Engineer: The target is a cell division protein ZapA-like protein from Prevotellaceae: MKHTFLFFHSNAMENKSDKFVIQLLIGKQVYPITVKRDQEEIYRKASRMINEKLGRYEQSYPHLSYERYTAVALLDFAVQVIQLQTQKDQSLYEETVNRLSGELNNLLNSER

The starting minibinder is: MTPLEFIAQFSQLDDAGQRAAIERLSKDGSPYAQKLERLGNLYRVMFPDEGPDPDATEAEIEAAARKFLRAVE

The two are predicted to dock like this:
């Protein structure tokens, strides 16, 4: 006898209670996306960000291809994501070093 | 140098000049140099076939640079 019934039952109950479908316009096409309620606004905000950027390109340079707009937008988003991740990592490192230095100073002063 | 001044000058460089400017910014590596490097690379992807316009006035070059920056912010 197969044990797939228990796996299916658990997944079906979880999916049914937490998720719903939204329709996202991304560029020129609409995509149905299944999301959790607490994630809906993130996807809608991302869609607006993408479309606002592509719209500004089209408004400013209507003679360029849509492929060109997409390439520039993808490069810009990807570079900024990488730079933000690098800055976050550097900040976490510096914050940890500063905290440890402060703890050492407090320890040394308390032993006086 | 402001981003407007940078793009205005960058747009009037030929291909070799633009590559050299990007390389110099990459070697600098500061957060501000990274910002200018990004803007230069976005410009090159958006206008890969454009070179200097010897007939453009300073006002036209600045207006085009301002338009580009407004588009890519």
């Amino acid at each position: 006898m197969k044990h797939t019934f228990l796996f299916f039952h658990s997944n079906a109950m979880e999916n049914k209670s937490d998720k719903f479908v939204i329709q996202l316009l991304i560029g020129k096409q609409v995509y149905p996306i299944t999301v959790k309620r607490d994630q809906e606004e993130i996807y809608r905000k991302a869609s607006r960000m993408i479309n606002e950027k592509l719209g500004r390109y089209e408004q400013s340079y209507p003679h360029l291809s849509y492929e060109r707009y997409t390439a520039v937008a993808l490069l810009d988003f990807a570079v900024q994501v990488i730079q933000l991740q690098t800055q976050k990592d550097q900040s976490l490192y510096e914050e940890t070093v500063n905290r440890l230095s402060g703890e050492l100073n407090n320890l040394l002063n308390s032993e006086r | 140098m402001t981003p407007l001044e940078f793009i205005a000058q960058f747009s009037q460089l030929d291909d070799a000049g633009q590559r050299a400017a990007i390389e110099r910014l990459s070697k600098d590596g500061s957060p501000y140099a990274q910002k200018l490097e990004r803007l230069g690379n976005l410009y090159r992807v958006m206008f890969p076939d454009e070179g200097p316009d010897p007939d453009a006035t300073e006002a036209e070059i600045e207006a085009a640079a301002r338009k580009f920056l407004r588009a890519v912010e």

Where do they meet?

Analyst: Binder helices 3 and 4 cover a mostly helical site. Its hydrophobic patch includes target Tyr57, Tyr61, Leu64, Val72 and Leu75, with charged Arg56, Arg68 and Asp76 nearby. All structures and mutation effects here are computed, not measured.

Engineer: Take binder Leu42 to Trp, Phe47 to Met and Ala71 to Lys. Leu42 rests on target Val72, Leu75 and Asp76, Phe47 on Tyr61 and Leu64, and Ala71's backbone hydrogen-bonds to Arg56. Is predicted binding better?

Analyst: No, it's far worse, and the complex can't be modelled reliably. Tryptophan may be too bulky for leucine's place, though any of the mutations could be responsible.

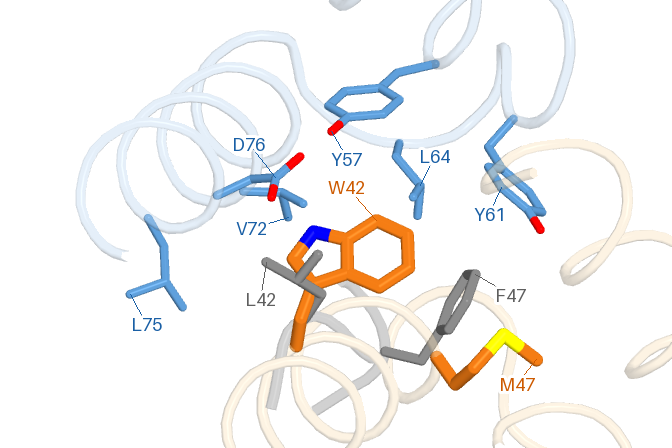
Leu42 to Trp and Phe47 to Met near target Tyr61, Val72 and Leu75, with old side chains gray, new ones orange and target residues blue. In every panel, a dashed line is a polar contact in that particular model; the text counts only contacts that most of the models share.

Engineer: What about binder Arg38 to Met, Leu42 to Ile, Phe47 to Trp and Arg70 to Phe? Arg38 salt-bridges target Asp76 and lies against Val79 and Gln80, while Arg70 grazes Arg56. Does this improve or spoil binding?

Analyst: It's predicted to spoil it badly, leaving no dependable pose. Methionine cannot pair with Asp76's negative charge, which is one plausible cause.

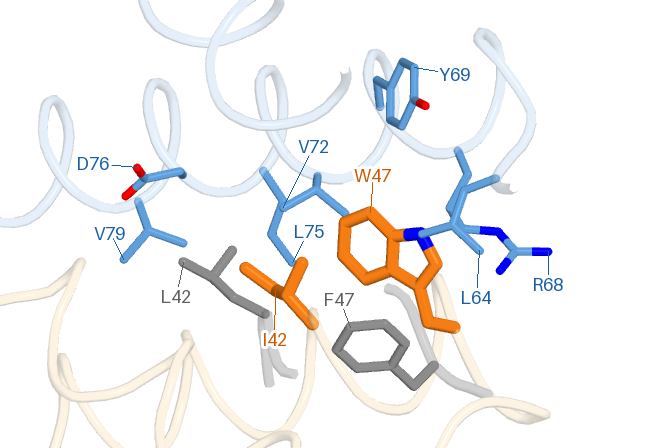
Phe47 to Trp and Leu42 to Ile, with target Leu64, Val72 and Leu75.

Engineer: Suppose the binder takes Arg38 to Ser, Phe47 to Leu, Arg70 to Trp and Val72 to Gln. Its Val72 sits against target Tyr57. Does it hold on as well?

Analyst: No, far less well in the prediction, and its placement is uncertain. The salt bridge is again impossible, and polar glutamine may suit the tyrosine ring poorly.

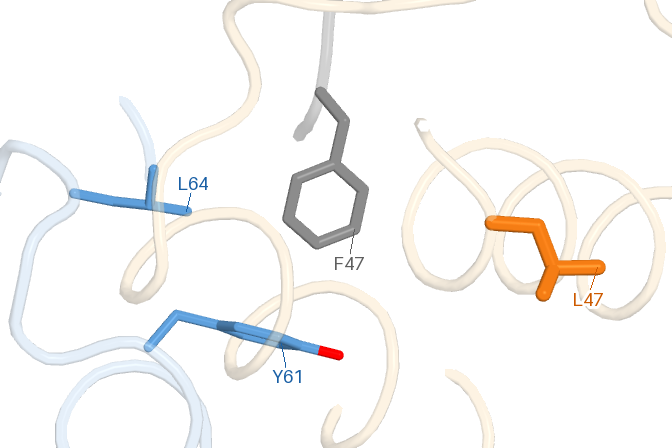
Phe47 to Leu beside target Tyr61 and Leu64.

Engineer: Consider binder Asn41 to Tyr, Lys67 to Leu and Ala71 to Tyr. Asn41 brushes target Leu75; Lys67 lies along Ser60 and Tyr61, hydrogen-bonding to Ser60's backbone. Any better?

Analyst: Predicted binding is much worse, with no clear docking. Leucine's side chain cannot donate that bond, and tyrosine may crowd alanine's spot.

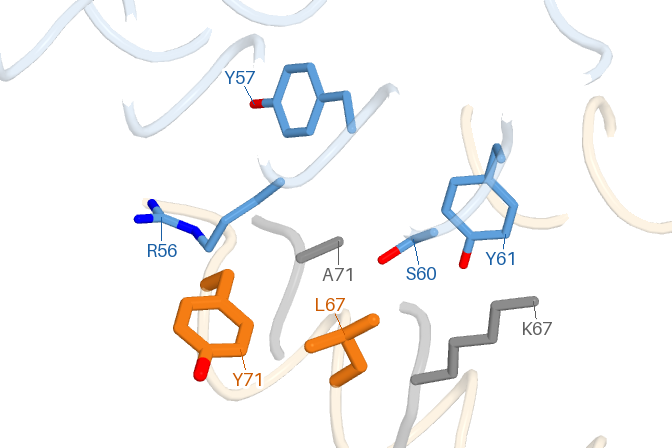
Ala71 to Tyr and Lys67 to Leu near target Arg56, Ser60 and Tyr61.

Engineer: How about binder Thr2 to Ser, Gly29 to Asn, Lys35 to Arg and Pro48 to Ala? Only Pro48, in a loop, steadily touches the target, at Arg68. Help or harm?

Analyst: It's predicted to help, and becomes the parent sequence. Ala48 hardly touches Arg68, but binder Asp49 now forms a salt bridge with it. Removing the rigid proline may let the loop bring those charges together, although the other mutations could contribute.

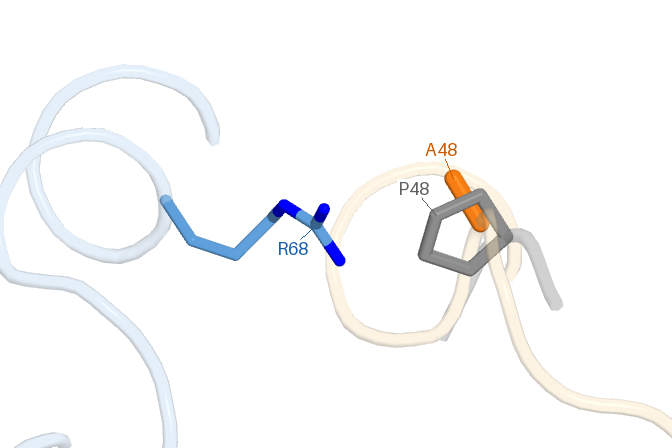
Pro48 to Ala beside target Arg68.

Engineer: Take binder Arg38 to Met, Val45 to Trp, Met46 to Gly and Ala71 to Trp. Val45 contacts target Ala71 and Val72. Met46 nestles among target Tyr57, Tyr61, Leu64 and Val72, with a backbone hydrogen bond to Arg68. Does the grip hold?

Analyst: No, the modelled grip is far weaker, with no trustworthy pose. Glycine probably empties the hydrophobic center, while the tryptophans add bulk where small residues sat.

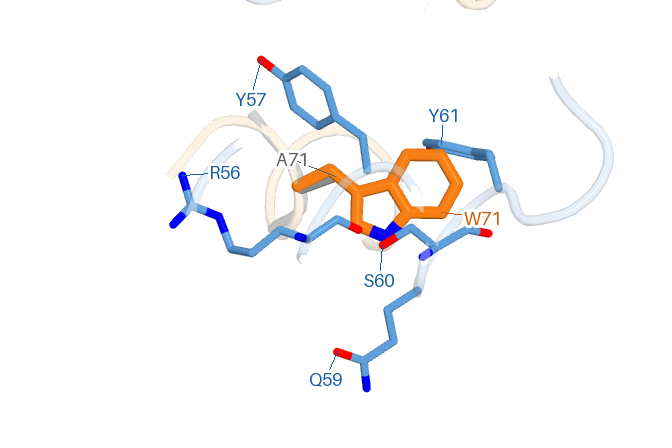
Ala71 to Trp near target Arg56, Tyr57 and Ser60.

Engineer: Is binding better after binder Asp49 to Lys, Lys67 to Arg, Phe68 to Val and Arg70 to Lys? Asp49 pairs with target Arg68, and Phe68's backbone hydrogen-bonds to Tyr61.

Analyst: It's predicted to be far worse, and the binder finds no convincing position. Lys49 would face a like charge in Arg68, possibly turning attraction into repulsion.

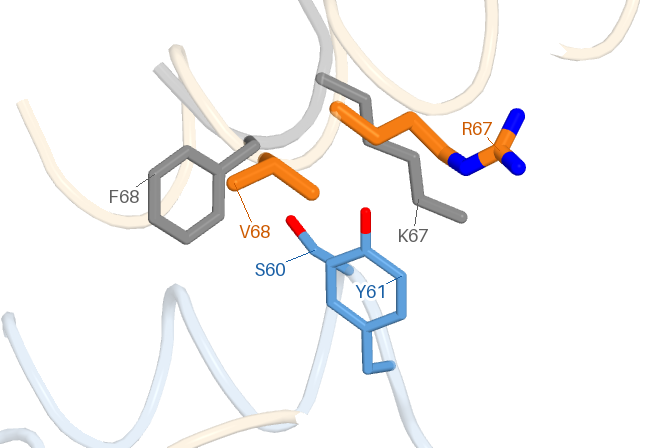
Lys67 to Arg and Phe68 to Val beside target Ser60 and Tyr61.

Engineer: What do binder Glu37 to Phe, Asn41 to Leu and Glu73 to Gln do? Of these, only Asn41 reaches the target, skimming Leu75.

Analyst: They improve predicted binding, giving a new parent sequence. Phe37 lightly touches target Gln83, Leu41 touches Leu75 and Val79 just as lightly, and Gln73 grazes Arg56. Binder Gln34 gains a backbone hydrogen bond to Gln83 and Val45 reaches Leu75, though binder Val72 loosens from Tyr57. A more hydrophobic helix 3 may settle better against the target.

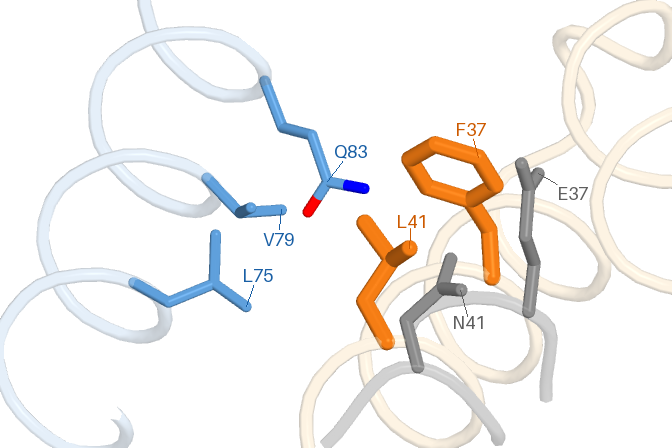
Asn41 to Leu and Glu37 to Phe, with target Leu75, Val79 and Gln83.

Engineer: Try binder Arg38 to Gln, Leu42 to Ile and Ala48 to Tyr. Arg38 and Leu42 both meet target Asp76, and Ala48 brushes Arg68. Does it hold on as well?

Analyst: No, much less well by the prediction. The binder shifts, Gln38 offers Asp76 only a hydrogen bond, Ile42 loses Leu75, and Gln34 loses its bond to Gln83. Tyr48 does lean on Arg68, but apparently cannot make up for the lost charge pairing and packing.

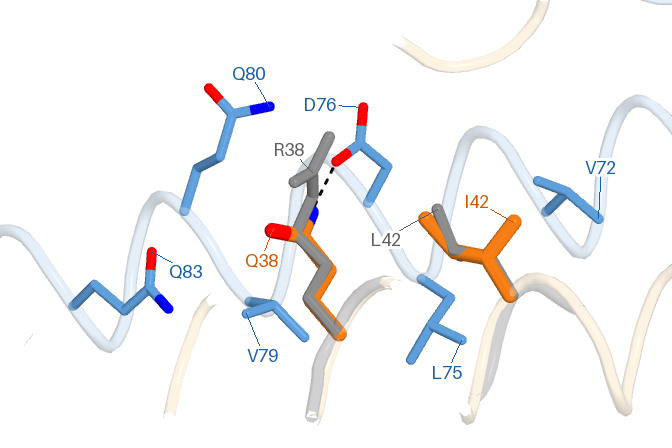
Arg38 to Gln and Leu42 to Ile, with target Leu75, Asp76 and Val79.

Engineer: And binder Val45 to Tyr, Phe47 to Tyr, Glu50 to Asp and Gln73 to Asn? Val45 contacts target Ala71, Val72 and Leu75, Phe47 contacts Tyr61, Gln73 grazes Arg56, and Glu50 has no steady partner. Better?

Analyst: Far worse in the prediction, with the pose unresolved. Like tryptophan, tyrosine may be too large for position 45.

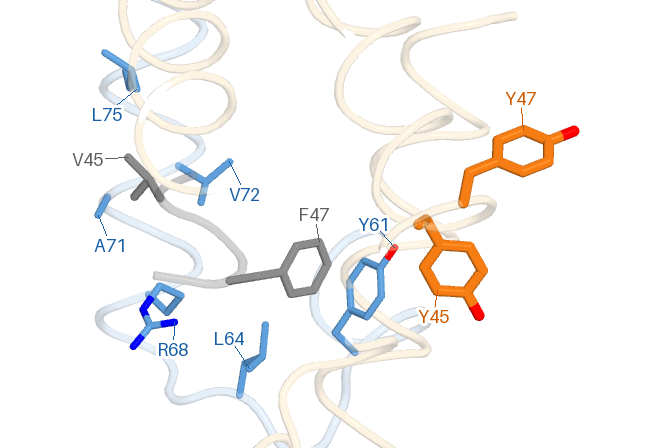
Val45 to Tyr and Phe47 to Tyr near target Tyr61, Ala71 and Val72.

Engineer: Do binder Arg38 to Leu, Leu41 to Asn, Leu42 to Phe and Val72 to Phe improve or spoil things? The first three line target Leu75, Asp76 and Val79; the other barely reaches Tyr57 and Asp76.

Analyst: They're expected to spoil binding severely, and no reliable complex emerges. Asp76 loses its charged partner, and the added rings may not fit.

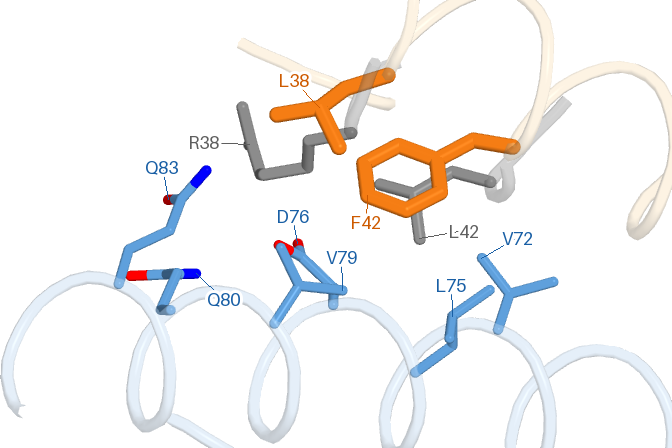
Leu42 to Phe and Arg38 to Leu, with target Leu75, Asp76 and Val79.

Engineer: Take binder Val45 to Lys, Ala48 to Leu and Phe68 to Pro, at the hydrophobic patch, target Arg68 and Tyr61 respectively. Does the hold survive?

Analyst: No, it's predicted to weaken greatly, with no settled pose. Lysine would bury a charge, and proline probably disrupts helix 4.

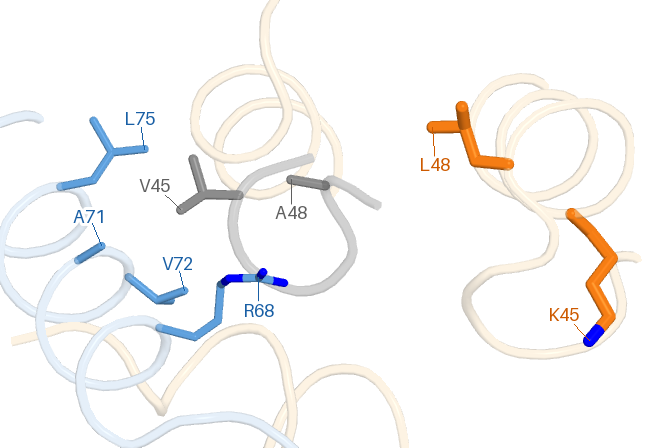
Val45 to Lys and Ala48 to Leu near target Arg68, Val72 and Leu75.

Engineer: Is binding better with binder Gln34 to Gly, Phe37 to Leu, Glu50 to Arg and Lys67 to Glu? The first two touch target Gln83, Glu50 is free, and Lys67 bonds to Ser60.

Analyst: No, predicted binding is far worse, and the binder moves. Gly34 barely reaches Gln83, Leu37 loses contact, Val45 leaves Leu75, and Arg50 just brushes target His63. Glu67 only skims Ser60 and Tyr61, probably because a carboxylate cannot replace lysine as a hydrogen-bond donor.

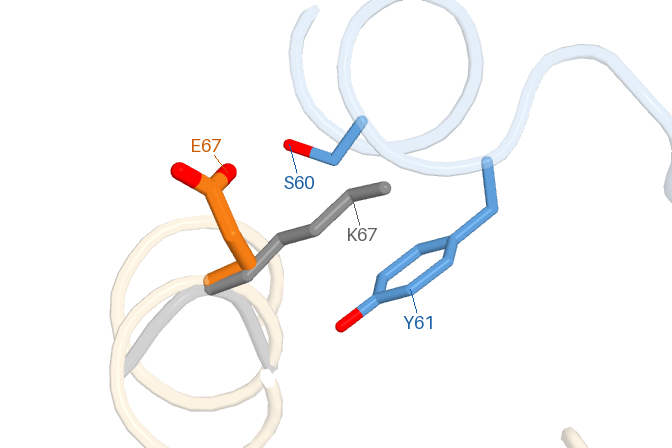
Lys67 to Glu beside target Ser60 and Tyr61.

Engineer: What about binder Phe37 to Met, Arg38 to Lys, Phe68 to Tyr and Arg70 to Gln, which face target Gln83, Asp76, Tyr61 and Arg56 respectively? Help or harm?

Analyst: Considerable harm is predicted, with no credible docking. Lysine keeps the charge, so arginine's reach and shape may matter too, but these mutations can't be separated.

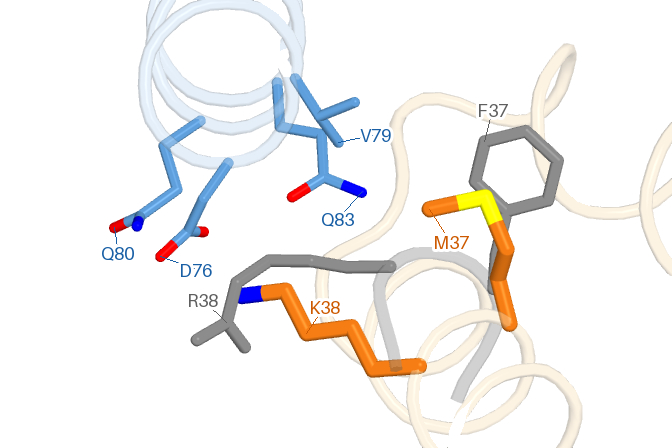
Arg38 to Lys and Phe37 to Met, with target Asp76, Gln80 and Gln83.

Engineer: Consider binder Gln9 to Glu, Gln12 to Arg, Leu13 to Gln and Val45 to Leu. Only Val45 contacts the target, at Ala71, Val72 and Leu75. Does it hold on as well?

Analyst: Yes, and better in the prediction, so this becomes the parent sequence. Leu45 keeps the same partners and the others stay off the interface, so contacts alone don't explain it. Leucine may fill the patch more snugly without a ring's bulk.

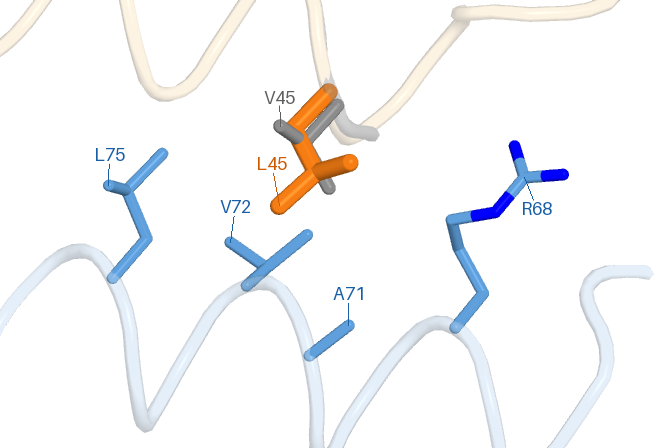
Val45 to Leu, with target Ala71, Val72 and Leu75.

Engineer: And binder Gln34 to Met, Asp49 to Gly and Ala64 to Arg? Gln34 now hydrogen-bonds to target Gln87 as well as Gln83, Asp49 pairs with Arg68, and Ala64 grazes Tyr61. Is binding better?

Analyst: No, it's predicted to be far worse. Met34 keeps Gln83 but loses Gln87, while Gly49 and Arg64 make no steady contact. Losing the hydrogen bond and salt bridge is the likely cost.

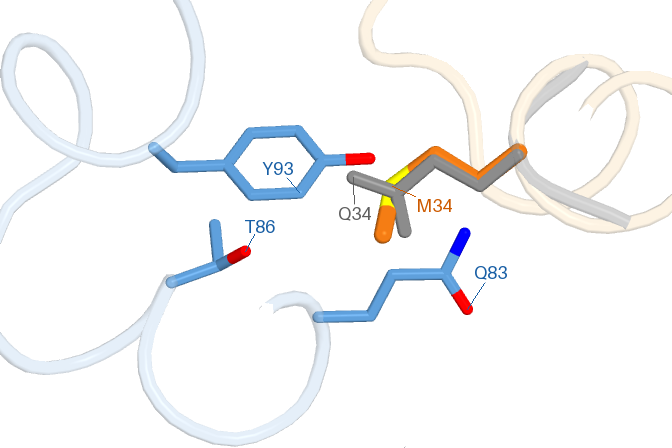
Gln34 to Met near target Gln83, Thr86 and Tyr93.

Engineer: Which design is best overall?

Analyst: The Leu45 parent sequence, predicted to bind far better than the start, with a confidently modelled interface: MSPLEFIAEFSRQDDAGQRAAIERLSKDNSPYAQRLFRLGLLYRLMFADEGPDPDATEAEIEAAARKFLRAVQ

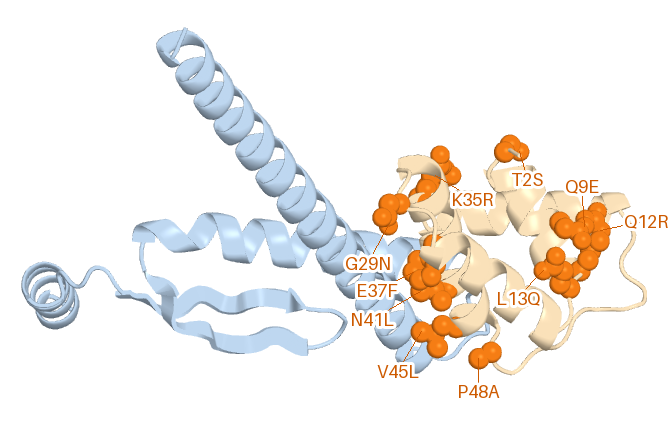
The final complex, with the target pale blue, the binder pale orange and side chains that differ from the start as orange spheres.

Engineer: So what does this target want?

Analyst: The predictions favor a hydrophobic center of medium-sized side chains, with binder Leu42, Leu45 and Met46 covering target Val72 and its neighbors, and Phe47 against Tyr61. Around it they favor matched polar partners: binder Arg38 for Asp76, Asp49 for Arg68, Lys67 for Ser60's backbone, and Gln34 for Gln83 and Gln87. Binder Phe68, Ala71 and Gln73 add backbone hydrogen bonds to target Tyr61 and Arg56.

Mutations came in groups, so individual preferences remain inferences. Still, the predictions argue against removing either salt bridge, putting rings at binder positions 42, 45 or 71, burying charge in the center, or placing glycine or proline in the contacting helices.